The target was a WYL domain-containing protein from Bacillus.

Target sequence: MSYCRYGNTQRVIQHLRLLITDGNWYCFSWDLDKNEFRNFRCDYIQSVKYKDKESIPFTEETISSLFRKQFNTQRPFSFKVKLSDKGVEQFYKRIYDNISLQEEEQQNKYIIGTFGEKEIDFLVQYFLSFGKEIKIISPEMLRSKYKEYLKDILADCYKIESRSHTK

Starting minibinder sequence: NLLLTEEEARNPPTFGTDEETLAIYRRNRASAVRYIRQHEDGLRSGYLSEREARRHRLKVAILKLAVKEYDAYIAVLEERIRNR

Here is the predicted structure of the unmutated complex.
């Protein structure tokens, strides 16, 4: 039984199986906070603490049937993002298994990968961690979410408490 | 519960026919090998702190375990296909 930090959230899970599909590692688990089976991307897990709790005794048939359901095509979207040389340094500091570094002609460096709707918030924050060293090439939906997040950050930075005015 | 039991290893989850399932596991195994190489490239880059390097080594260890698990599944499926 584990307590884990997954992206920006904390969860209590019972790990059941490890799997890899389409280049992504998953911890197929029972989410004890939500009482449901979940696939957690291992590369999104930031930390793990073990808890001393009794396990739920799921049957092998239950695990197998739910495991098969999780293999449908849940990641229909692809992204491509250009990196500067400093961006490549940043990329190597934390590699996620669904994100590959590629070099094209003229030594242009890119990261590419696939994603689904549930991963958009993570990817936006991941791209923000690159600062100025990144340019999102595709898809437009991801670029729009990224811009929206930047607008929110700017708005928060300029938030001003009430001030008295002299007359 | 980090490793497959013998029963789990003998009963790979299937996705359609045995041939279709085998193709999926082979593809996923190849992906795991590519990600191992990418993490190893990061370890050789010179950009990593010791904490970051430990994370990469952990990921390589997990990926190598996955390769072993997929090799077990592949062997079972190959045997099933041969014995038809």
């Amino acid at each position: 039984m584990s307590y884990c930090r997954y992206g920006n959230t904390q969860r209590v899970i019972q790990h059941l199986r490890l799997l890899i599909t389409d280049g992504n590692w998953y911890c197929f688990s029972w989410d004890l906070d939500k009482n449901e089976f979940r696939n957690f991307r291992c590369d999104y897990i930031q930390s793990v603490k073990y808890k001393d709790k009794e396990s739920i005794p799921f049957t092998e048939e239950t695990i197998s049937s739910l495991f098969r359901k999780q293999f449908n095509t849940q990641r229909p979207f692809s992204f491509k993002v250009k990196l500067s040389d400093k961006g490549v340094e940043q990329f190597y500091k934390r590699i996620y298994d669904n994100i590959s570094l590629q070099e094209e002609e003229q030594q242009n460096k890119y990261i590419i990968g696939t994603f689904g709707e549930k991963e958009i918030d993570f990817l936006v924050q991941y791209f923000l961690s690159f600062g100025k060293e990144i340019k999102i090439i595709s898809p437009e939906m991801l670029r729009s979410k990224y811009k929206e997040y930047l607008k929110d950050i700017l708005a928060d930075c300029y938030k001003i408490e009430s001030r008295s005015h002299t007359k | 519960n980090l490793l497959l039991t013998e029963e789990e290893a003998r009963n790979p989850p299937t996705f359609g026919t045995d041939e279709e399932t085998l193709a999926i596991y082979r593809r996923n195994r190849a992906s795991a090998v590519r990600y191992i190489r990418q993490h190893e490239d990061g370890l050789r880059s010179g950009y990593l702190s010791e904490r970051e390097a430990r994370r990469h080594r952990l990921k390589v260890a997990i990926l190598k375990l996955a390769v072993k698990e997929y090799d077990a599944y592949i062997a079972v499926l190959e045997e099933r296909i041969r014995n038809r």

All structures and binding changes were computed predictions, not measurements.

The first step was Thr14→Gln + His39→Arg + Lys59→Arg. Binder Thr14 had grazed target Arg68, His39 had touched target Ile95 and Asp97, and Lys59 had met target Asp43 and Asp97. Predicted binding rose, and the variant became the running best. Gln14 made a backbone hydrogen bond to target Arg68, Arg39 bonded to the target's Ile95 backbone and paired with its Asp97, and Arg59 formed salt bridges with both aspartates. Arginine plausibly suited this acidic patch, although no substitution was tested alone.

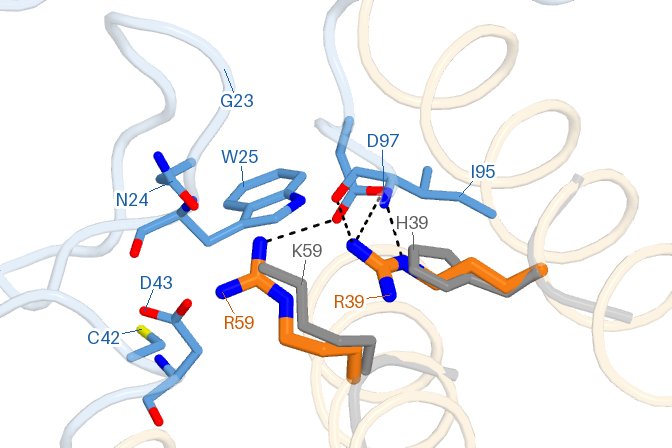
Lys59→Arg and His39→Arg near target Asp43, Ile95 and Asp97, with old side chains gray, new ones orange and target residues blue. Here and below, any dashes link polar atoms that lie close in one sampled model; the discussion ignores those that don't recur across predictions.

Glu52→Thr, in helix 3, replaced a side chain that lay against target Lys93 and formed a salt bridge with it. The prediction flagged a possible large loss of affinity. The variant could not be placed reliably on the target; threonine probably lacked the reach and charge to engage the lysine.

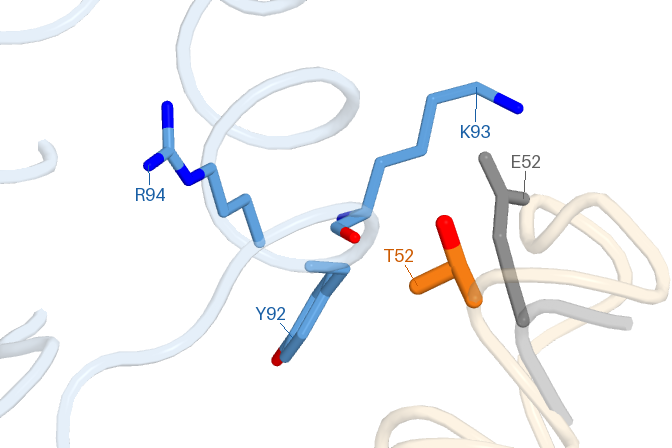
Glu52→Thr beside target Tyr92, Lys93 and Arg94.

Glu52→Pro altered the same partner of target Lys93. It yielded a far looser binder in the model. No dependable binding arrangement emerged, and proline, besides being short and uncharged, may have distorted the helix.

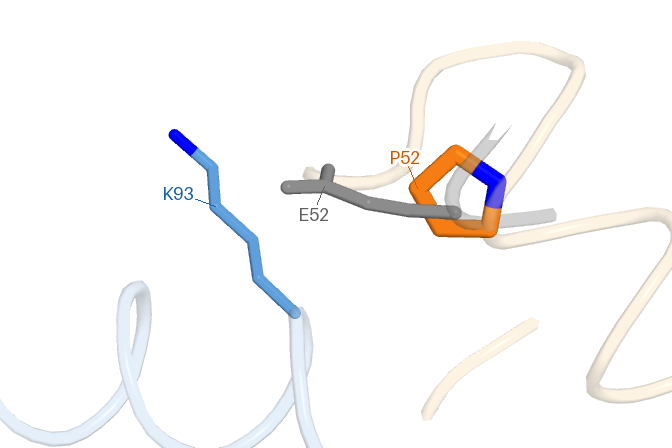
Glu52→Pro beside target Lys93.

Leu48→Glu + His56→Asn + Tyr70→Leu followed. Binder Leu48 had rested on target Tyr92 and Lys93, His56 had bonded to the target's Tyr92 backbone and touched its Ile95, and Tyr70 had contacted target Trp25. In predicted binding, the variant was far inferior to the running best. Its placement was uncertain, and the loss could have come from any of these positions.

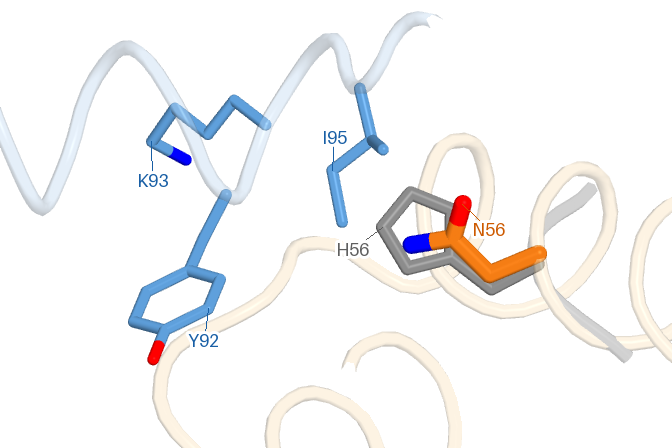
His56→Asn near target Tyr92, Lys93 and Ile95.

Glu52→Asp shortened the side chain paired with target Lys93 while keeping its charge. Once it was introduced, the binder became much weaker in the prediction. No reliable complex emerged, suggesting that negative charge was insufficient without glutamate's length.

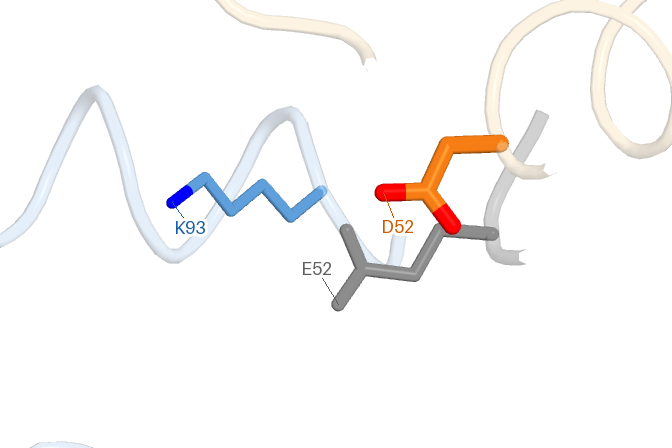
Glu52→Asp beside target Lys93.

Thr21→Ser + Gln38→Asp changed helix 2. Binder Thr21 had no lasting contact, whereas Gln38 had touched target Phe91 and hydrogen-bonded to the target backbone at Ile99 and Leu101. Modelled binding dropped. Asp38 only skimmed this site, Ser21 stayed unengaged, and packing against target Trp25, Cys42 and Asp43 was lost. The shorter aspartate may have reached its partners poorly with the surrounding helix as it then stood.

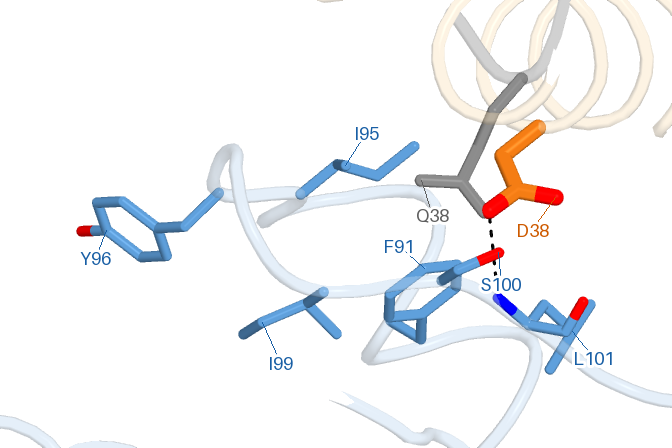
Gln38→Asp near target Phe91, Ile99 and Leu101.

In Phe15→Arg + Glu52→Tyr + Leu63→Ile, binder Phe15 had nestled against target Phe67, Arg68 and Phe71, Glu52 against target Lys93, and Leu63 against target Trp25. A possible large affinity loss was predicted. The binder's position was unresolved. Replacing Glu52 might have sufficed, given the earlier steps, so the cost of the other substitutions remained unknown.

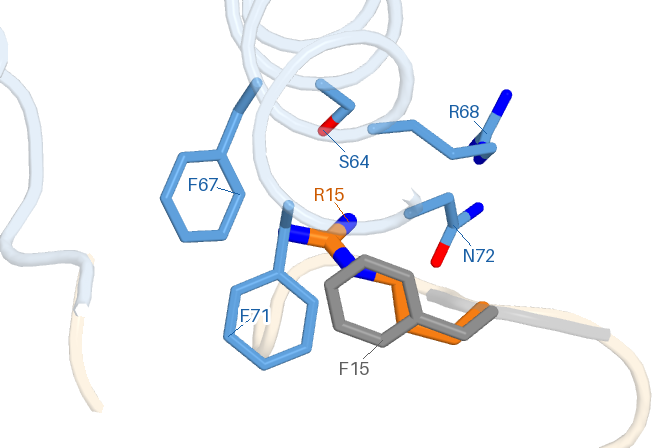
Phe15→Arg near target Phe67, Arg68 and Phe71.

Tyr47→Asn changed a loop residue that leaned on target Glu89 and Tyr92 and made a backbone hydrogen bond to target Lys93. It yielded a looser predicted binder. Asn47 merely brushed the target, the binder shifted, and its Asp41 and Ser45 lost contact with target Tyr92. The aromatic ring probably provided a broad surface that steadied this region.

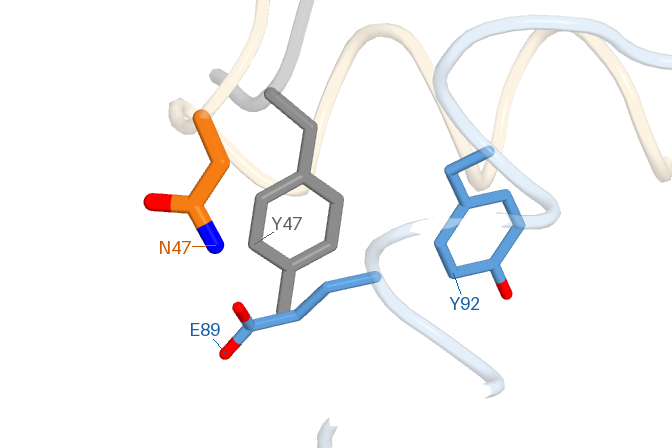
Tyr47→Asn beside target Glu89 and Tyr92.

Gln38→Asp + Arg84→Gln altered the glutamine contacting target Phe91, Ile99 and Leu101, along with the binder's unengaged C-terminal residue. The pair was expected to bind less well than the running best. Asp38 retained target Phe91 and Leu101 but lacked the bond to Ile99, and binder Ile62 left target Cys42. Unlike glutamine, aspartate's side chain cannot donate a hydrogen bond, which may have mattered in this background.

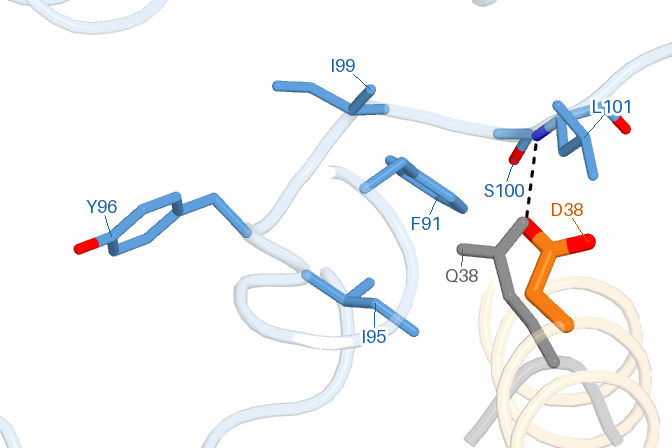
Gln38→Asp among target Phe91, Ile95, Ile99 and Leu101.

Ala32→Ser added a hydroxyl to a helix 2 residue in faint contact with target Trp25. With it, the binder became weaker in the model. Ser32 found no stable partner, and the binder shifted, bringing its Gln38 onto target Ile95 but taking its Ile24 and Ile62 off target Phe71 and Cys42. The local contacts did not explain the shift.

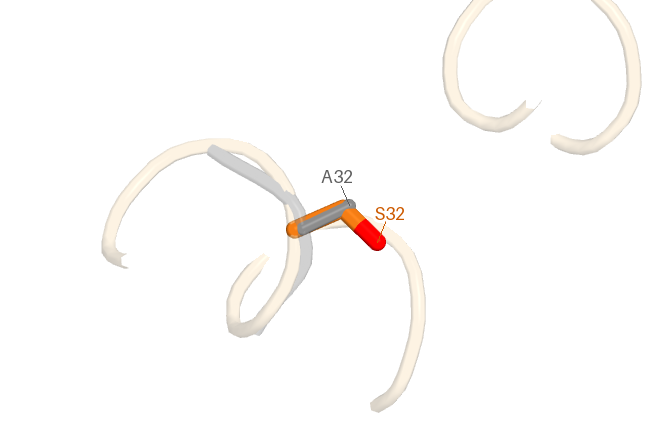
Ala32→Ser, with no target residue close enough to be drawn.

Pro13→Ser + Leu63→Val + Tyr70→Ile replaced a loop proline lying on target Arg17 and Phe67 and helix 3 residues lying on target Trp25. Computed binding dropped sharply. No trustworthy arrangement was found; a more flexible loop or poorer coverage of the tryptophan could have contributed.

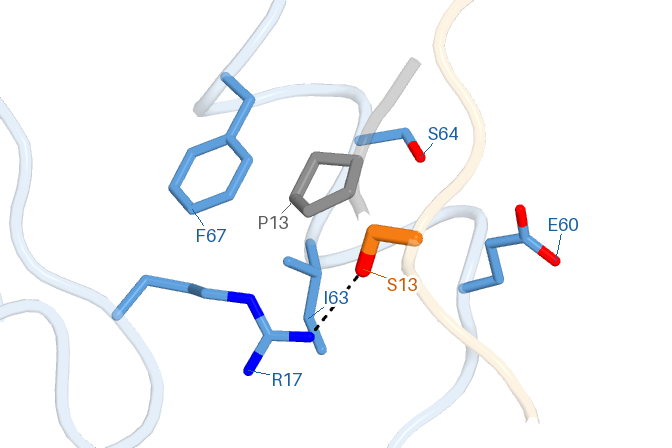
Pro13→Ser near target Arg17, Ser64 and Phe67.

Tyr35→Asn + Gln38→Asp changed neighboring turns of helix 2. Binder Tyr35 had touched target Asp97 and Asn98, bonding to the former's backbone, while Gln38 had engaged target Phe91, Ile99 and Leu101. The prediction flagged a possible affinity gain, and the variant became the running best. The binder resettled, with Asn35 bonding to the target's Tyr96 backbone and Asp38 lying against target Phe91 and Leu101, bonded to the latter's backbone. Binder Arg34 also reached target Ser100. Because Asp38 had fared worse alongside Tyr35, the smaller asparagine may have allowed a fit that accommodated it, although Asn35 was never tested alone.

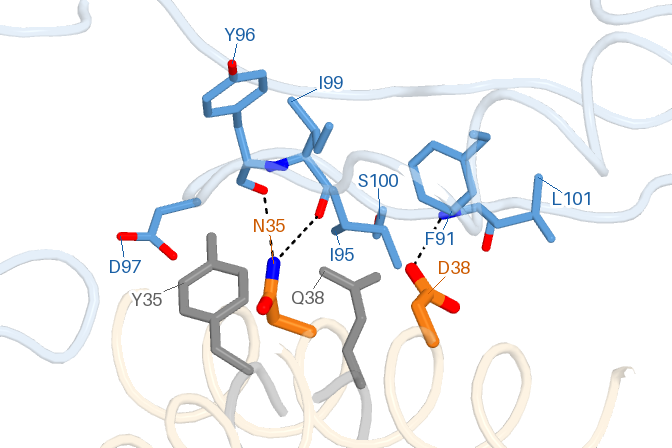
Tyr35→Asn and Gln38→Asp near target Phe91, Tyr96, Asp97 and Leu101.

Phe15→Thr + Asp38→Phe + His56→Phe came next. Binder Phe15 had rested on target Phe67, Arg68 and Phe71, while Asp38 and His56 had bonded to the target backbone at Leu101 and Tyr92, respectively. Predicted binding was far inferior to that of the running best. The complex could not be modelled with confidence. Losing the loop's aromatic ring or either hydrogen-bonding side chain was a plausible cause.

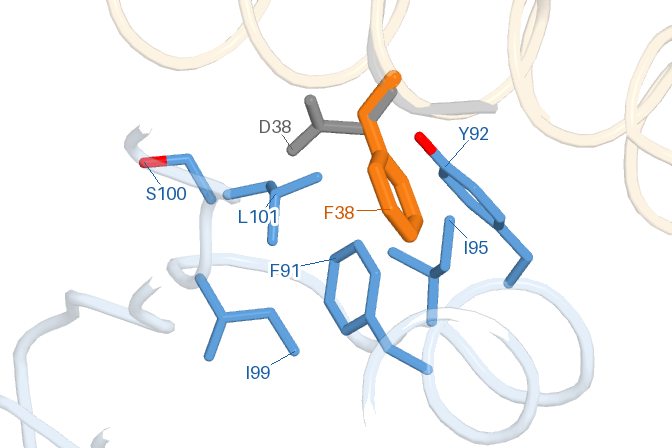
Asp38→Phe near target Phe91, Tyr92 and Leu101.

Asn28→Asp placed a charge at a helix 2 position touching target Phe71. The binder became neither tighter nor weaker in the prediction, and the substitution was not kept. Asp28 had no persistent contact, while binder Arg55 gained a hydrogen bond to the target's Lys93 backbone. The lost contact was perhaps minor, or was offset by the new one.

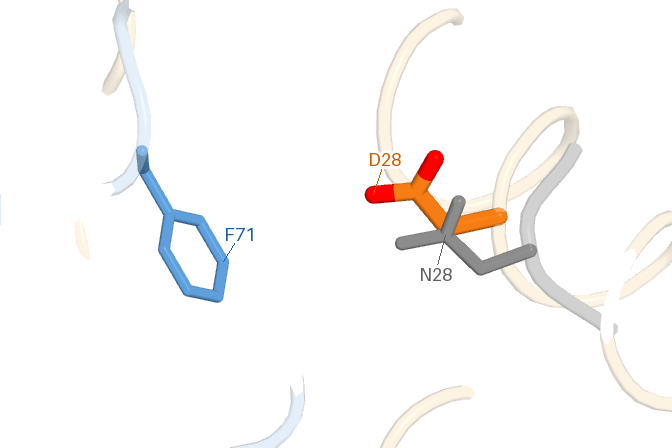
Asn28→Asp beside target Phe71.

Glu52→Lys + Leu63→Phe reversed the charge facing target Lys93 and enlarged a residue that by then had no regular partner. Binding dropped, according to the model. Lys52 still lay against target Lys93, without the salt bridge, and Phe63 met target Asp97. The binder shifted, and its Tyr47 lost the backbone bond to that lysine. A long side chain apparently preserved packing at position 52, but like charges may have been costly, as may the new phenylalanine.

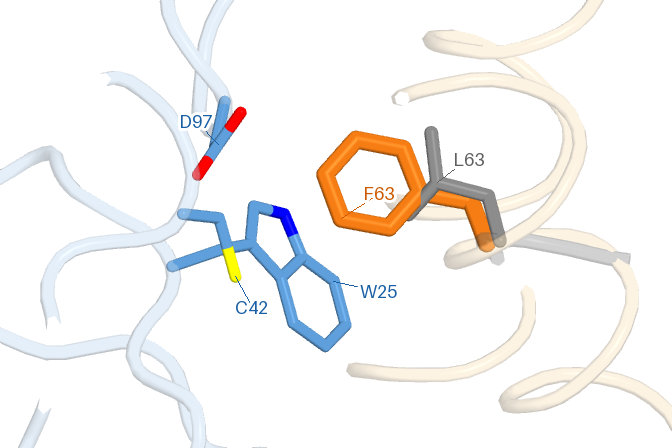
Leu63→Phe near target Trp25, Cys42 and Asp97.

Asn28→Tyr + Asn35→Tyr replaced the asparagines that touched target Phe71 and bonded to the target's Tyr96 backbone, respectively. The pair yielded a far looser predicted binder. Tyr28 stayed on target Phe71 and Tyr35 regained target Asp97 and Asn98, but the binder moved and its Arg34 left target Ser100. This fitted a mismatch between binder Tyr35 and Asp38, although the bulk of Tyr28 could also have been responsible.

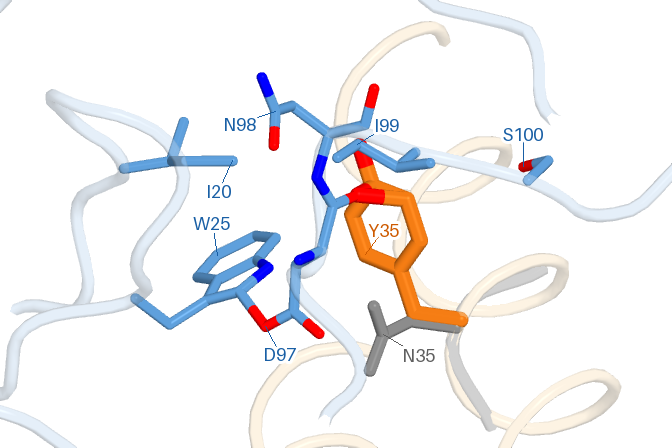
Asn35→Tyr near target Asp97, Asn98 and Ser100.

Ile62→Glu changed a helix 3 residue with no consistent target contact in the running best. A possible affinity gain was predicted, and the substitution was kept. Glu62 sat near the like-charged target Asp43, which did not explain the gain. Elsewhere, binder Leu4, Ala66 and Tyr70 gained packing on target Leu18, Gly23 and Ile20, respectively, so the benefit may have been indirect.

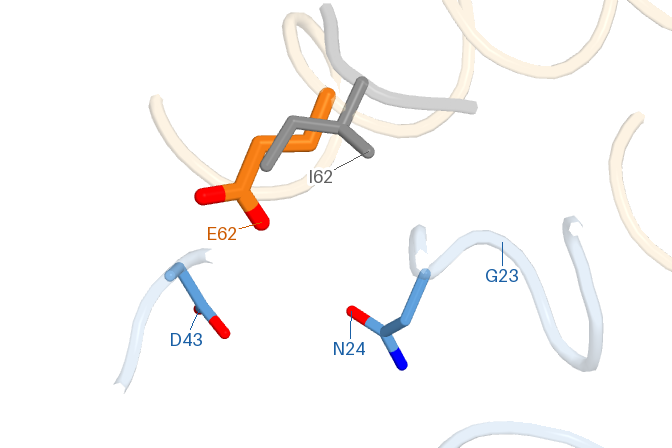
Ile62→Glu near target Gly23, Asn24 and Asp43.

The best design overall carried Thr14→Gln + Tyr35→Asn + Gln38→Asp + His39→Arg + Lys59→Arg + Ile62→Glu. Its interface was modelled with confidence, and it was predicted to bind far better than the starting design.

Final sequence: NLLLTEEEARNPPQFGTDEETLAIYRRNRASAVRNIRDREDGLRSGYLSEREARRHRLRVAELKLAVKEYDAYIAVLEERIRNR

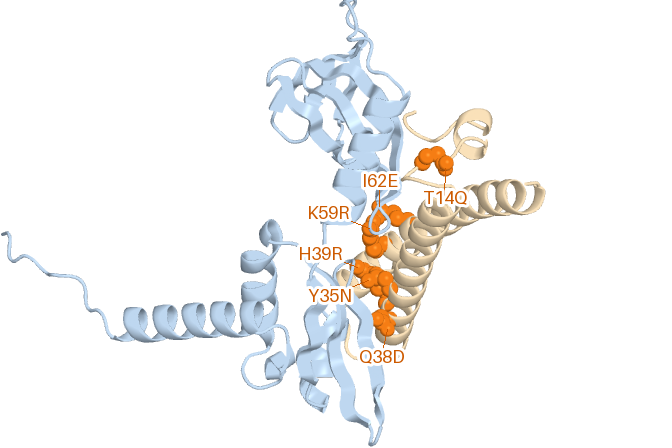
The final complex, with the target pale blue, the binder pale orange and side chains differing from the start shown as orange spheres.

Taken together, the predictions favored a long, acidic glutamate at binder position 52 against target Lys93, and an aromatic residue at 47 against target Glu89 and Tyr92. Both preferences rested on single substitutions. Combined substitutions supported arginines at 39 and 59 around target Asp97, and the compact polar pair of binder Asn35 and Asp38 along the target backbone from Tyr96 to Leu101. With less certainty, the predictions favored keeping binder Pro13 and Phe15 on the aromatic patch around target Phe67, Leu48 and a hydrogen-bonding His56 by target Tyr92, and Tyr70 by target Ile20. Glutamate was preferred to isoleucine at 62, for unclear reasons. They disfavored shortening Glu52, replacing Tyr47 with asparagine and placing serine at 32, and, on evidence from combinations only, a positive charge at 52 or a bulky Tyr35 alongside Asp38.